The hard part of this site is its charge. The target offers a helical surface crowded with acids (Glu48, Asp52, Glu55, Asp58, Glu87, Asp90, Asp94), broken up by two arginines (Arg54, Arg59) and a greasy strip made of Leu91, Ile93 and Phe97. A binder has to answer the acids without wasting charge, and still find something to do with the grease.

The target is a HEPN domain-containing protein from Nitrobacteraceae, possibly just one domain of it. The binder is a nanobody, and both chains are numbered straight along the sequence, so don't expect the usual antibody numbering. Everything here, structures and outcomes alike, is computed, not measured.

Target: MADLNYVWEKFSTAIYSLAGNGPMRERLRSAYLSFHPVRIADFDDDPEMQADYREIMDRLTAWSEGYPGEGKVPSTLRQMNDEEADEVADLIIDFCFSVARARIEQARNSRT
Starting binder: QVQLQESGGGLVQPGGSLRLSCAASGFALIKHRNRWYRQAPGEEREFVAFIGSRTDLTNYADSVKGRFTISRDNGKNTLYLQMNSLKPEDTAVYFCVAHLKFFNYSWGQGTQVTVSS

Predicted starting complex, target first:
């Protein structure tokens, strides 16, 4: 069973980073630091949310490390253009709403 | 202006195959997440398959894994669903969907797939 409260905490915090100041790539870096502990297994019982989360991570890890030890996410963010960064921000925001909806459904189903 | 049109549905025997197509106009499919959903009479709409924006990431509902394949031809701006080993429980209206932004989704009109002897 997914721990949607944990996922909600991480992604809702990420939204504050996206709503901040500065270039979108820098805001995406901060947002990622909020949700990077979330794992795909947190969505085992929801293949649609699983797909959305995997899409975010695929976009954030699209590039190989540019330099040794740089890491895929920093390397990918350094190489994004503004359009791509805006698109990834949109994916994160959409996913946060999906988590909120799923939390409501989970709460309803647990009241048996 | 933004439109999706499904085709390729029909009647097929159990164990058969169909390929659904979804032609997009007014936008580029590759820039958006694309999905197939299905809805049987009297049931809620069910997720079937996903293909990611700008990537070849795919995901499937458990009920169709190994039998269905989602793909996209960017040159034709067309989304596909290859359906193999069809079962009676696959009978439904199938919809293609592009997730444009936030709550803005573009839906096709649907194409009927009927699996019956």
């Amino acid at each position: 069973m997914a721990d949607l409260n944990y996922v909600w905490e991480k992604f809702s915090t990420a939204i504050y980073s996206l709503a901040g100041n500065g270039p979108m790539r820098e805001r995406l870096r901060s947002a990622y630091l909020s949700f990077h502990p979330v794992r795909i297994a947190d969505f085992d019982d929801d293949p649609e949310m699983q797909a959305d989360y995997r899409e975010i991570m695929d976009r954030l890890t699209a590039w190989s490390e540019g330099y040794p030890g740089e890491g895929k996410v920093p390397s990918t963010l350094r190489q994004m253009n503004d359009e791509e960064a805006d698109e990834v921000a949109d994916l994160i925001i959409d996913f946060c709403f999906s988590v909120a909806r799923a939390r409501i459904e989970q709460a309803r189903n647990s009241r048996t | 202006q933004v439109q999706l049109q499904e085709s390729g549905g029909g009647l097929v025997q159990p164990g058969g195959s169909l390929r659904l197509s979804c032609a997009a106009s007014g936008f580029a499919l590759i820039k958006h997440r694309n999905r197939w959903y299905r809805q049987a009479p009297g049931e809620e709409r069910e997720f079937v398959a996903f293909i990611g924006s700008r990537t070849d990431l795919t995901n499937y509902a458990d009920s169709v894994k190994g039998r269905f394949t989602i793909s996209r031809d960017n040159g034709k701006n067309t989304l596909y669903l290859q359906m193999n080993s069809l079962k009676p429980e696959d009978t439904a209206v199938y919809f293609c969907v592009a997730h444009l932004k936030f709550f803005n989704y573009s839906w096709g009109q649907g194409t009927q797939v009927t699996v019956s002897s």

At the start, the binder's Arg33 and Arg35 in CDR1 pair with target acids, CDR2 lies along Glu55 and its neighbors, and CDR3 reaches Asp90, Asp94 and Phe97. Each trial below modifies the running best at that point.

Trial 1 is His99Arg, in CDR3. If the binder is given His99Arg, it will likely bind the target worse, so the start stays the running best. His99 hydrogen-bonds to the target's Asp94 and packs against it. The model doesn't place Arg99 reliably, so the contacts can't explain the drop.

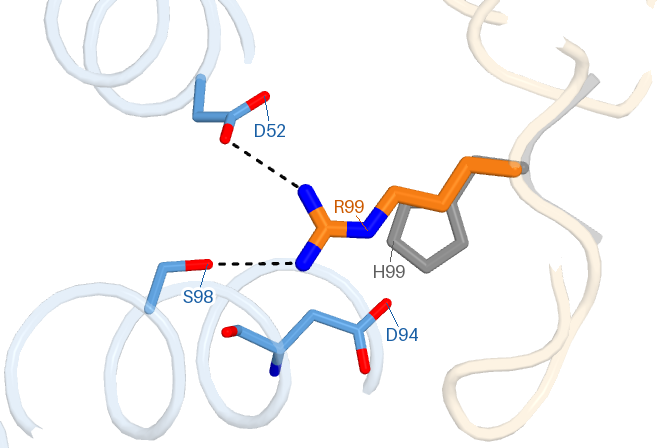
His99Arg, with the old side chain in gray, the new one in orange, and the target's Asp52, Asp94 and Ser98 in blue. Dashes in these pictures mark polar contacts in a single prediction; the text goes by what most predictions agree on, which may be fewer bonds.

Trial 2 is Asn59Thr, in CDR2. Next to the running best, the Asn59Thr variant is predicted to bind the target equally well, and it isn't carried forward. Asn59 hydrogen-bonds to the backbone of the target's Pro47 and to target Arg54, and touches Ala51. Thr59 keeps only the Ala51 contact. Those polar contacts may simply be worth little here.

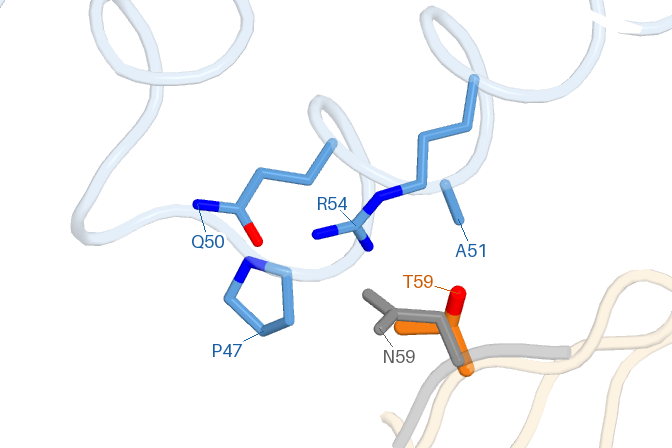
Asn59Thr beside the target's Pro47, Gln50, Ala51 and Arg54.

Trial 3 is Arg33Pro, in CDR1. The prediction is that Arg33Pro leaves the binder a much stronger binder, and it becomes the running best. On paper it looks costly: Arg33 has salt bridges to the target's Asp52 and Asp94 and packs on Glu55 and Leu91, while Pro33 touches only Leu91. Nearby, His99 switches its hydrogen bond from Asp94 to Asp90, the backbone of Phe102 bonds to Asp90, and Tyr105 picks up Asp94, while Lys101 lets go of Asp90. One possible reading is that a compact side chain suits this spot better than a long one.

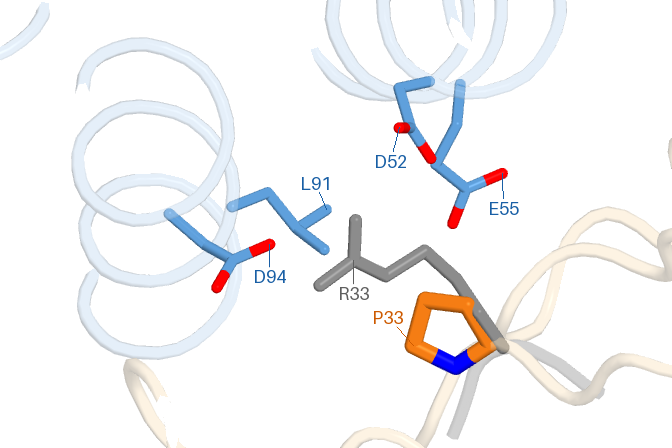
Arg33Pro, with the target's Asp52, Glu55, Leu91 and Asp94.

Trial 4 is His99Arg again, now with Pro33 in place. His99Arg: a worse binder, by prediction, and the running best stands. Yet Arg99 is well placed this time, with salt bridges to the target's Asp90 and Asp94 and packing on Leu91, where His99 has one hydrogen bond to Asp90 and packs on Asp94. More contacts, weaker predicted binding: the contact list doesn't explain it.

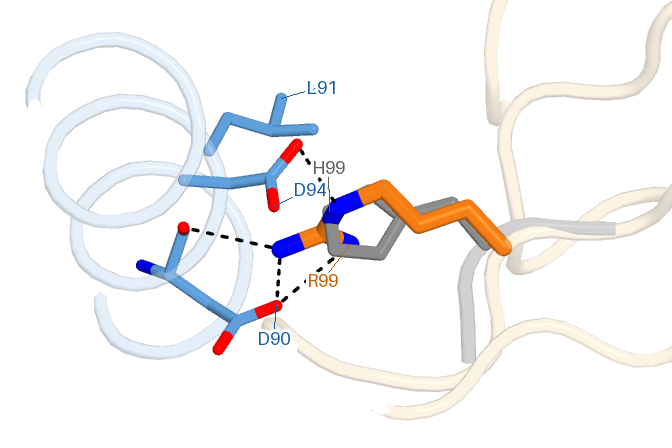
His99Arg in the Pro33 background, near the target's Asp90, Leu91 and Asp94.

Trial 5 is Pro33Ile. If the binder is given Pro33Ile, it will likely bind the target worse, so Pro33 stays. Ile33 still packs on the target's Leu91 and adds Glu55, so lost contact isn't the problem. The bulkier side chain may fit less well, which would also agree with trial 3.

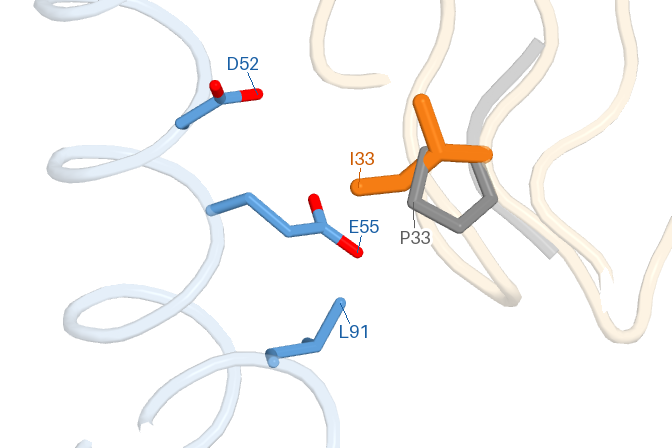
Pro33Ile facing the target's Asp52, Glu55 and Leu91.

Trial 6 is Phe103Met, in CDR3. Next to the running best, the Phe103Met variant is predicted to bind the target equally well, and it isn't adopted. Phe103 packs on the target's Phe97; Met103 gives that up for a marginal brush with Asp94. The aromatic contact seems to contribute little.

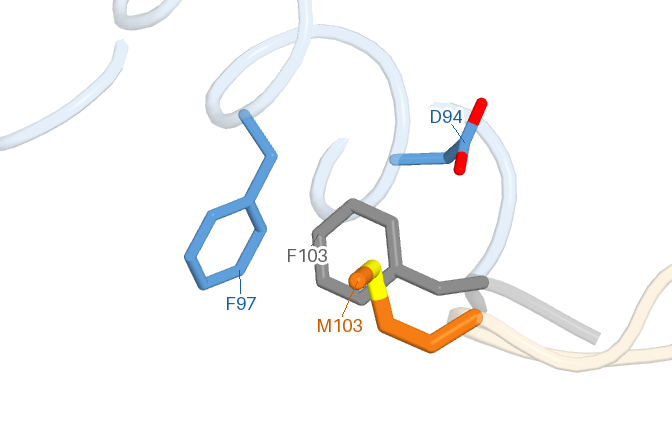
Phe103Met, with the target's Asp94 and Phe97.

Trial 7 combines Thr55Ser and Leu57Ser in CDR2 with His99Arg and Phe103Met in CDR3. Together, the four edits are predicted to leave the binder a stronger binder, and all four carry forward. Ser55 loses Thr55's hydrogen bond to the target's Glu55. Ser57 trades Leu57's packing on target Arg54 and Glu55 for a hydrogen bond to Asp58. Arg99 bridges Asp90 and Asp94, and Met103 has no lasting contact. Asn59 gains a hydrogen bond to Gln50, while Pro33 loses Leu91 and Ser53 loses Arg59. Added polar and charged contacts may help, but the trial can't say which edit matters. His99Arg alone is predicted to hurt in trial 4, so its effect seems to depend on its company.

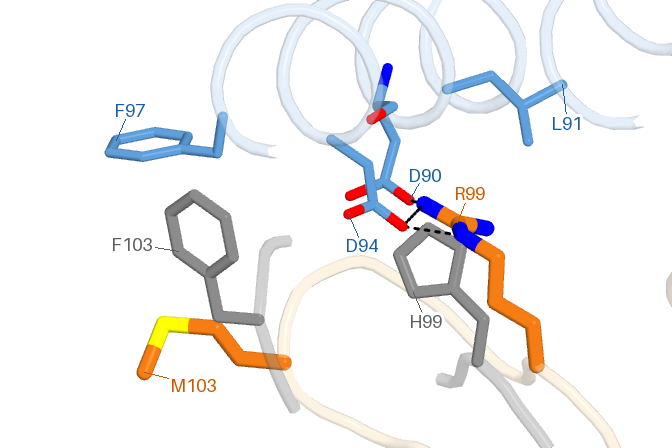
His99Arg and Phe103Met, with the target's Asp90, Leu91, Asp94 and Phe97.

Trial 8 combines Ser53Arg, Asn59Met, Arg99Asp and Phe102Lys. The four together: a far worse binder, by prediction, and none is kept. The running best has Ser53 hydrogen-bonded to the target's Glu55, Asn59 to Pro47, Gln50 and Arg54, Arg99 paired with Asp90 and Asp94, and Phe102 packed on Ile93, Asp94 and Phe97. None of the replacements is reliably placed. Putting Asp99 among acids plausibly adds repulsion, though the edits aren't separated.

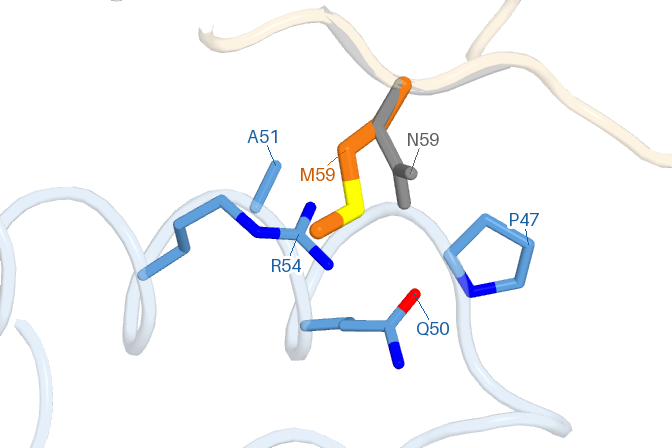
Asn59Met laid onto the earlier design's pose, with the target's Pro47, Gln50, Ala51 and Arg54.

Trial 9 is Arg54Lys, in the binder's CDR2. If the binder is given Arg54Lys, it will likely bind the target no differently, and Arg54 stays. The binder's Arg54 pairs with the target's Glu87 but also sits near the like-charged Arg59. Lys54 loses the salt bridge and keeps the awkward neighbor. Attraction and repulsion may roughly cancel here.

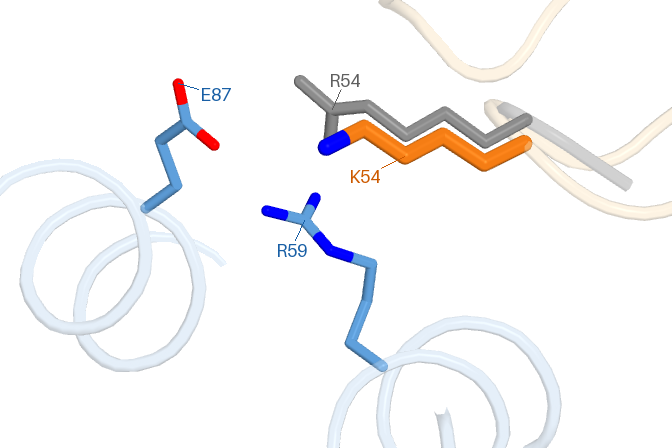
Arg54Lys in the binder, with the target's Arg59 and Glu87.

Trial 10 combines Pro33Arg, Ser57Leu, Arg99His and Met103Phe, returning four positions to their starting residues. Next to the running best, this variant is predicted to bind the target far worse, so it is dropped. Arg33 regains its salt bridges to the target's Asp52 and Asp94, Leu57 packs on target Arg54 and Glu55, and Phe103 packs on Phe97. Against that, His99 only packs on Asp94, and the hydrogen bonds from Ser57 to Asp58, Phe102's backbone to Asp90 and Tyr105 to Asp94 all go. Losing Arg99's charge pairing may contribute, but the blame can't be divided.

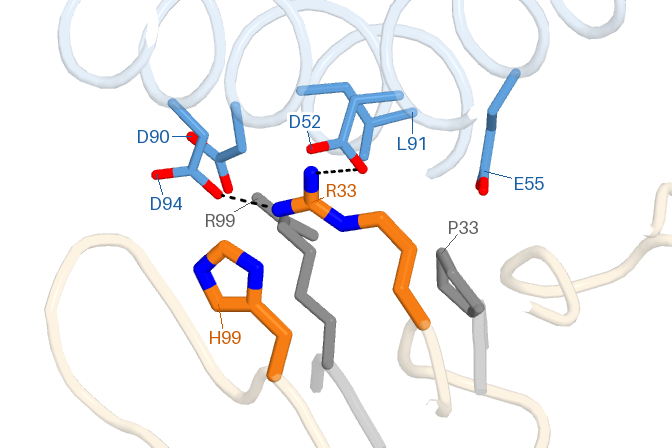
Pro33Arg and Arg99His, with the target's Asp52, Glu55, Asp90, Leu91 and Asp94.

Trial 11 combines Phe50Trp, Ser57Lys, Thr58Arg and Phe102His. The prediction is that these edits leave the binder a much weaker binder, and the running best stands. Trp50 widens its packing from the target's Ala51 to Arg54 and Glu55, and Lys57 gains a salt bridge to Asp58. Arg58 finds no stable partner. His102 hydrogen-bonds to Asp90 but gives up Phe102's packing on Ile93, Asp94 and Phe97. Swapping a greasy ring for a more polar one may be part of the cost.

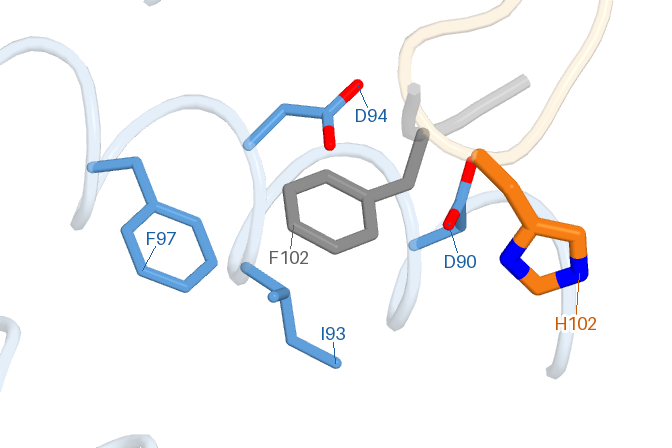
Phe102His, with the target's Asp90, Ile93, Asp94 and Phe97.

Trial 12 combines Asn34Met, Arg54Asp, Lys101Arg and Phe102Lys. All four at once: a far worse binder, by prediction, and nothing carries over. Arg101 gains a salt bridge to the target's Asp90, but Asp54 loses Glu87 and Lys102 keeps only its backbone bond to Asp90. Position 34 has no steady contact either way. The whole pose also shifts, costing Ser53 its bonds to Glu55, so no single edit can be blamed. Trading greasy Phe102 for a charge is one plausible contributor.

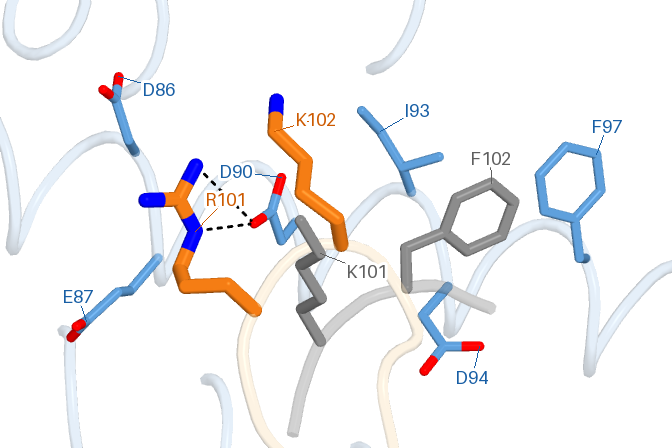
Phe102Lys and Lys101Arg, with the target's Asp86, Glu87, Asp90, Ile93, Asp94 and Phe97.

Trial 13 is Arg54His. If the binder is given Arg54His, it will likely bind the target no differently, and Arg54 is retained. His54 has no lasting contact with the target, so both the Glu87 salt bridge and the crowding with Arg59 vanish. As with Arg54Lys, gain and loss may offset each other.

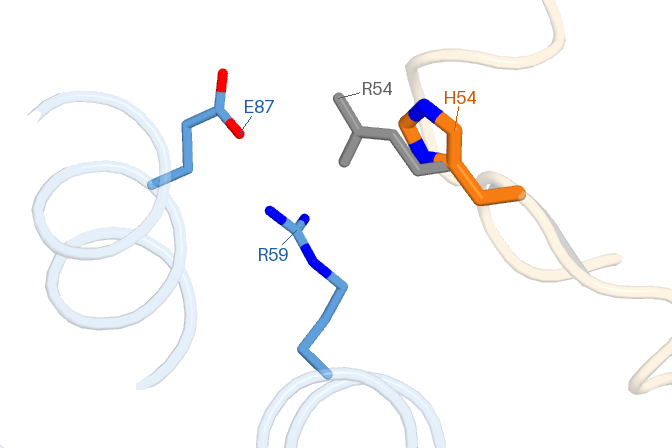
Arg54His in the binder, beside the target's Arg59 and Glu87.

Trial 14 is Arg99Tyr. Next to the running best, the Arg99Tyr variant is predicted to bind the target worse, so Arg99 stays. Tyr99 keeps the hydrogen bond to the backbone of the target's Asp90 and the packing on Leu91 and Asp94. What disappears is the pair of salt bridges to Asp90 and Asp94, and that lost charge is the likely reason.

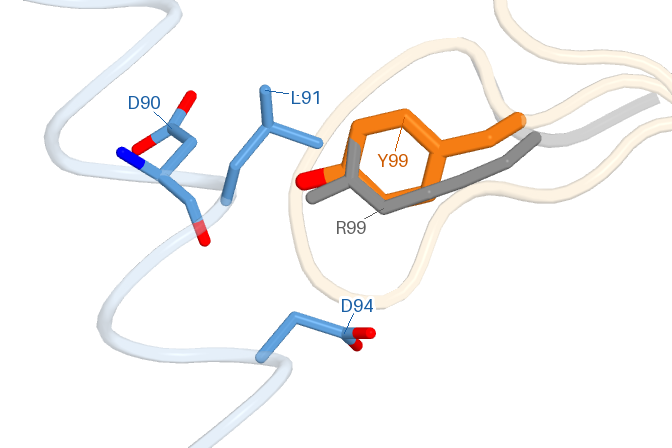
Arg99Tyr, with the target's Asp90, Leu91 and Asp94.

Trial 15 combines Arg35Asn, Ser53Trp, Phe102Asn and Tyr105Asn. The prediction is that they leave the binder a much weaker binder, and all four are rejected. They replace Arg35, which bridges the target's Glu48 and Asp52; Ser53, bonded to Glu55; Phe102, on the greasy strip; and Tyr105, bonded to Asp94. The new side chains aren't reliably placed. Losing Arg35's positive charge beside two acids may hurt, but it isn't tested alone.

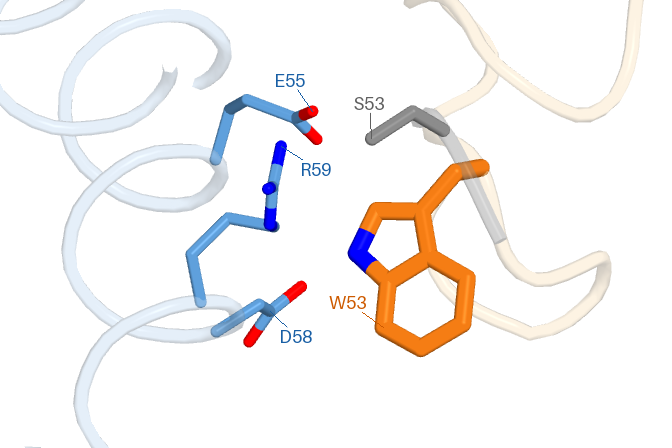
Ser53Trp laid onto the earlier design's pose, with the target's Glu55, Asp58 and Arg59.

Trial 16 combines Asn34Met, Arg54Lys, Ser57Leu and Phe102Arg. This set: a far worse binder, by prediction, and the running best is unchanged. Leu57 swaps the hydrogen bond to the target's Asp58 for packing on target Arg54, and Arg102 retains the backbone bond to Asp90 but not the greasy packing. Arg54Lys looks neutral alone in trial 9, so suspicion falls on the rest, perhaps on the charge at 102.

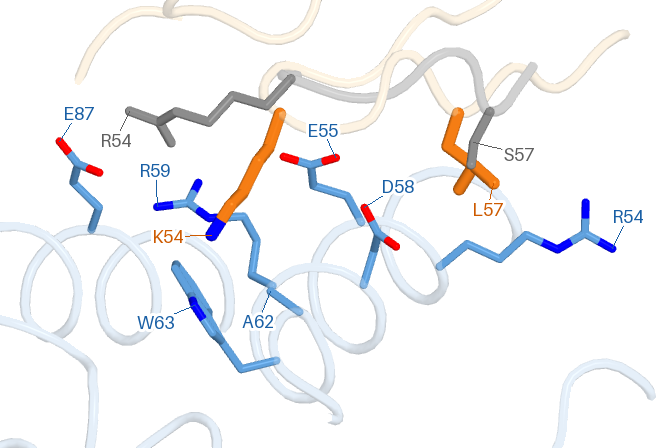
Arg54Lys and Ser57Leu in the binder, with the target's Arg54, Glu55, Asp58, Arg59, Ala62, Trp63 and Glu87.

The overall best is therefore the trial 7 design, which carries Arg33Pro, Thr55Ser, Leu57Ser, His99Arg and Phe103Met. It is predicted to bind far better than the start, with moderate confidence in the modelled interface.

Final binder: QVQLQESGGGLVQPGGSLRLSCAASGFALIKHPNRWYRQAPGEEREFVAFIGSRSDSTNYADSVKGRFTISRDNGKNTLYLQMNSLKPEDTAVYFCVARLKFMNYSWGQGTQVTVSS

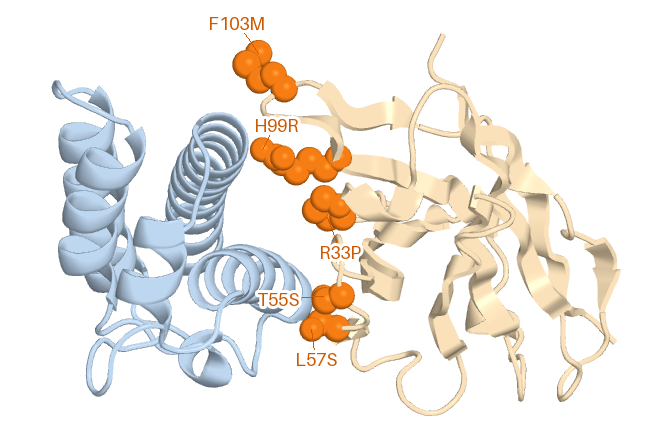
The whole final complex, with the target in pale blue, the binder in pale orange, and the side chains that differ from the start as orange spheres.

So what does this target want? At 33, the predictions favor compact proline over isoleucine and, in the starting background, over arginine, even though arginine makes more contacts. At 99, they favor a positive charge facing Asp90 and Asp94, but only in the final background; before the trial 7 edits, histidine does better. Avoiding an acid there is sensible, though Asp99 is only tried in company.

At 102, keep a greasy aromatic for Ile93 and Phe97. Every set that replaces Phe102 is predicted to be far worse, but it is never changed alone. Arg35, facing Glu48 and Asp52, and Ser53, bonded to Glu55, also look worth keeping, with the same caveat. Small polar serines at 55 and 57 belong to the best design, but their own share is unknown.

Position 54 tolerates arginine, lysine or histidine, and 59 and 103 each accept one swap in earlier backgrounds, so they look like places to adjust other properties. Above all, don't design by counting contacts: at 33 and 99, the longer list sometimes goes with the weaker prediction.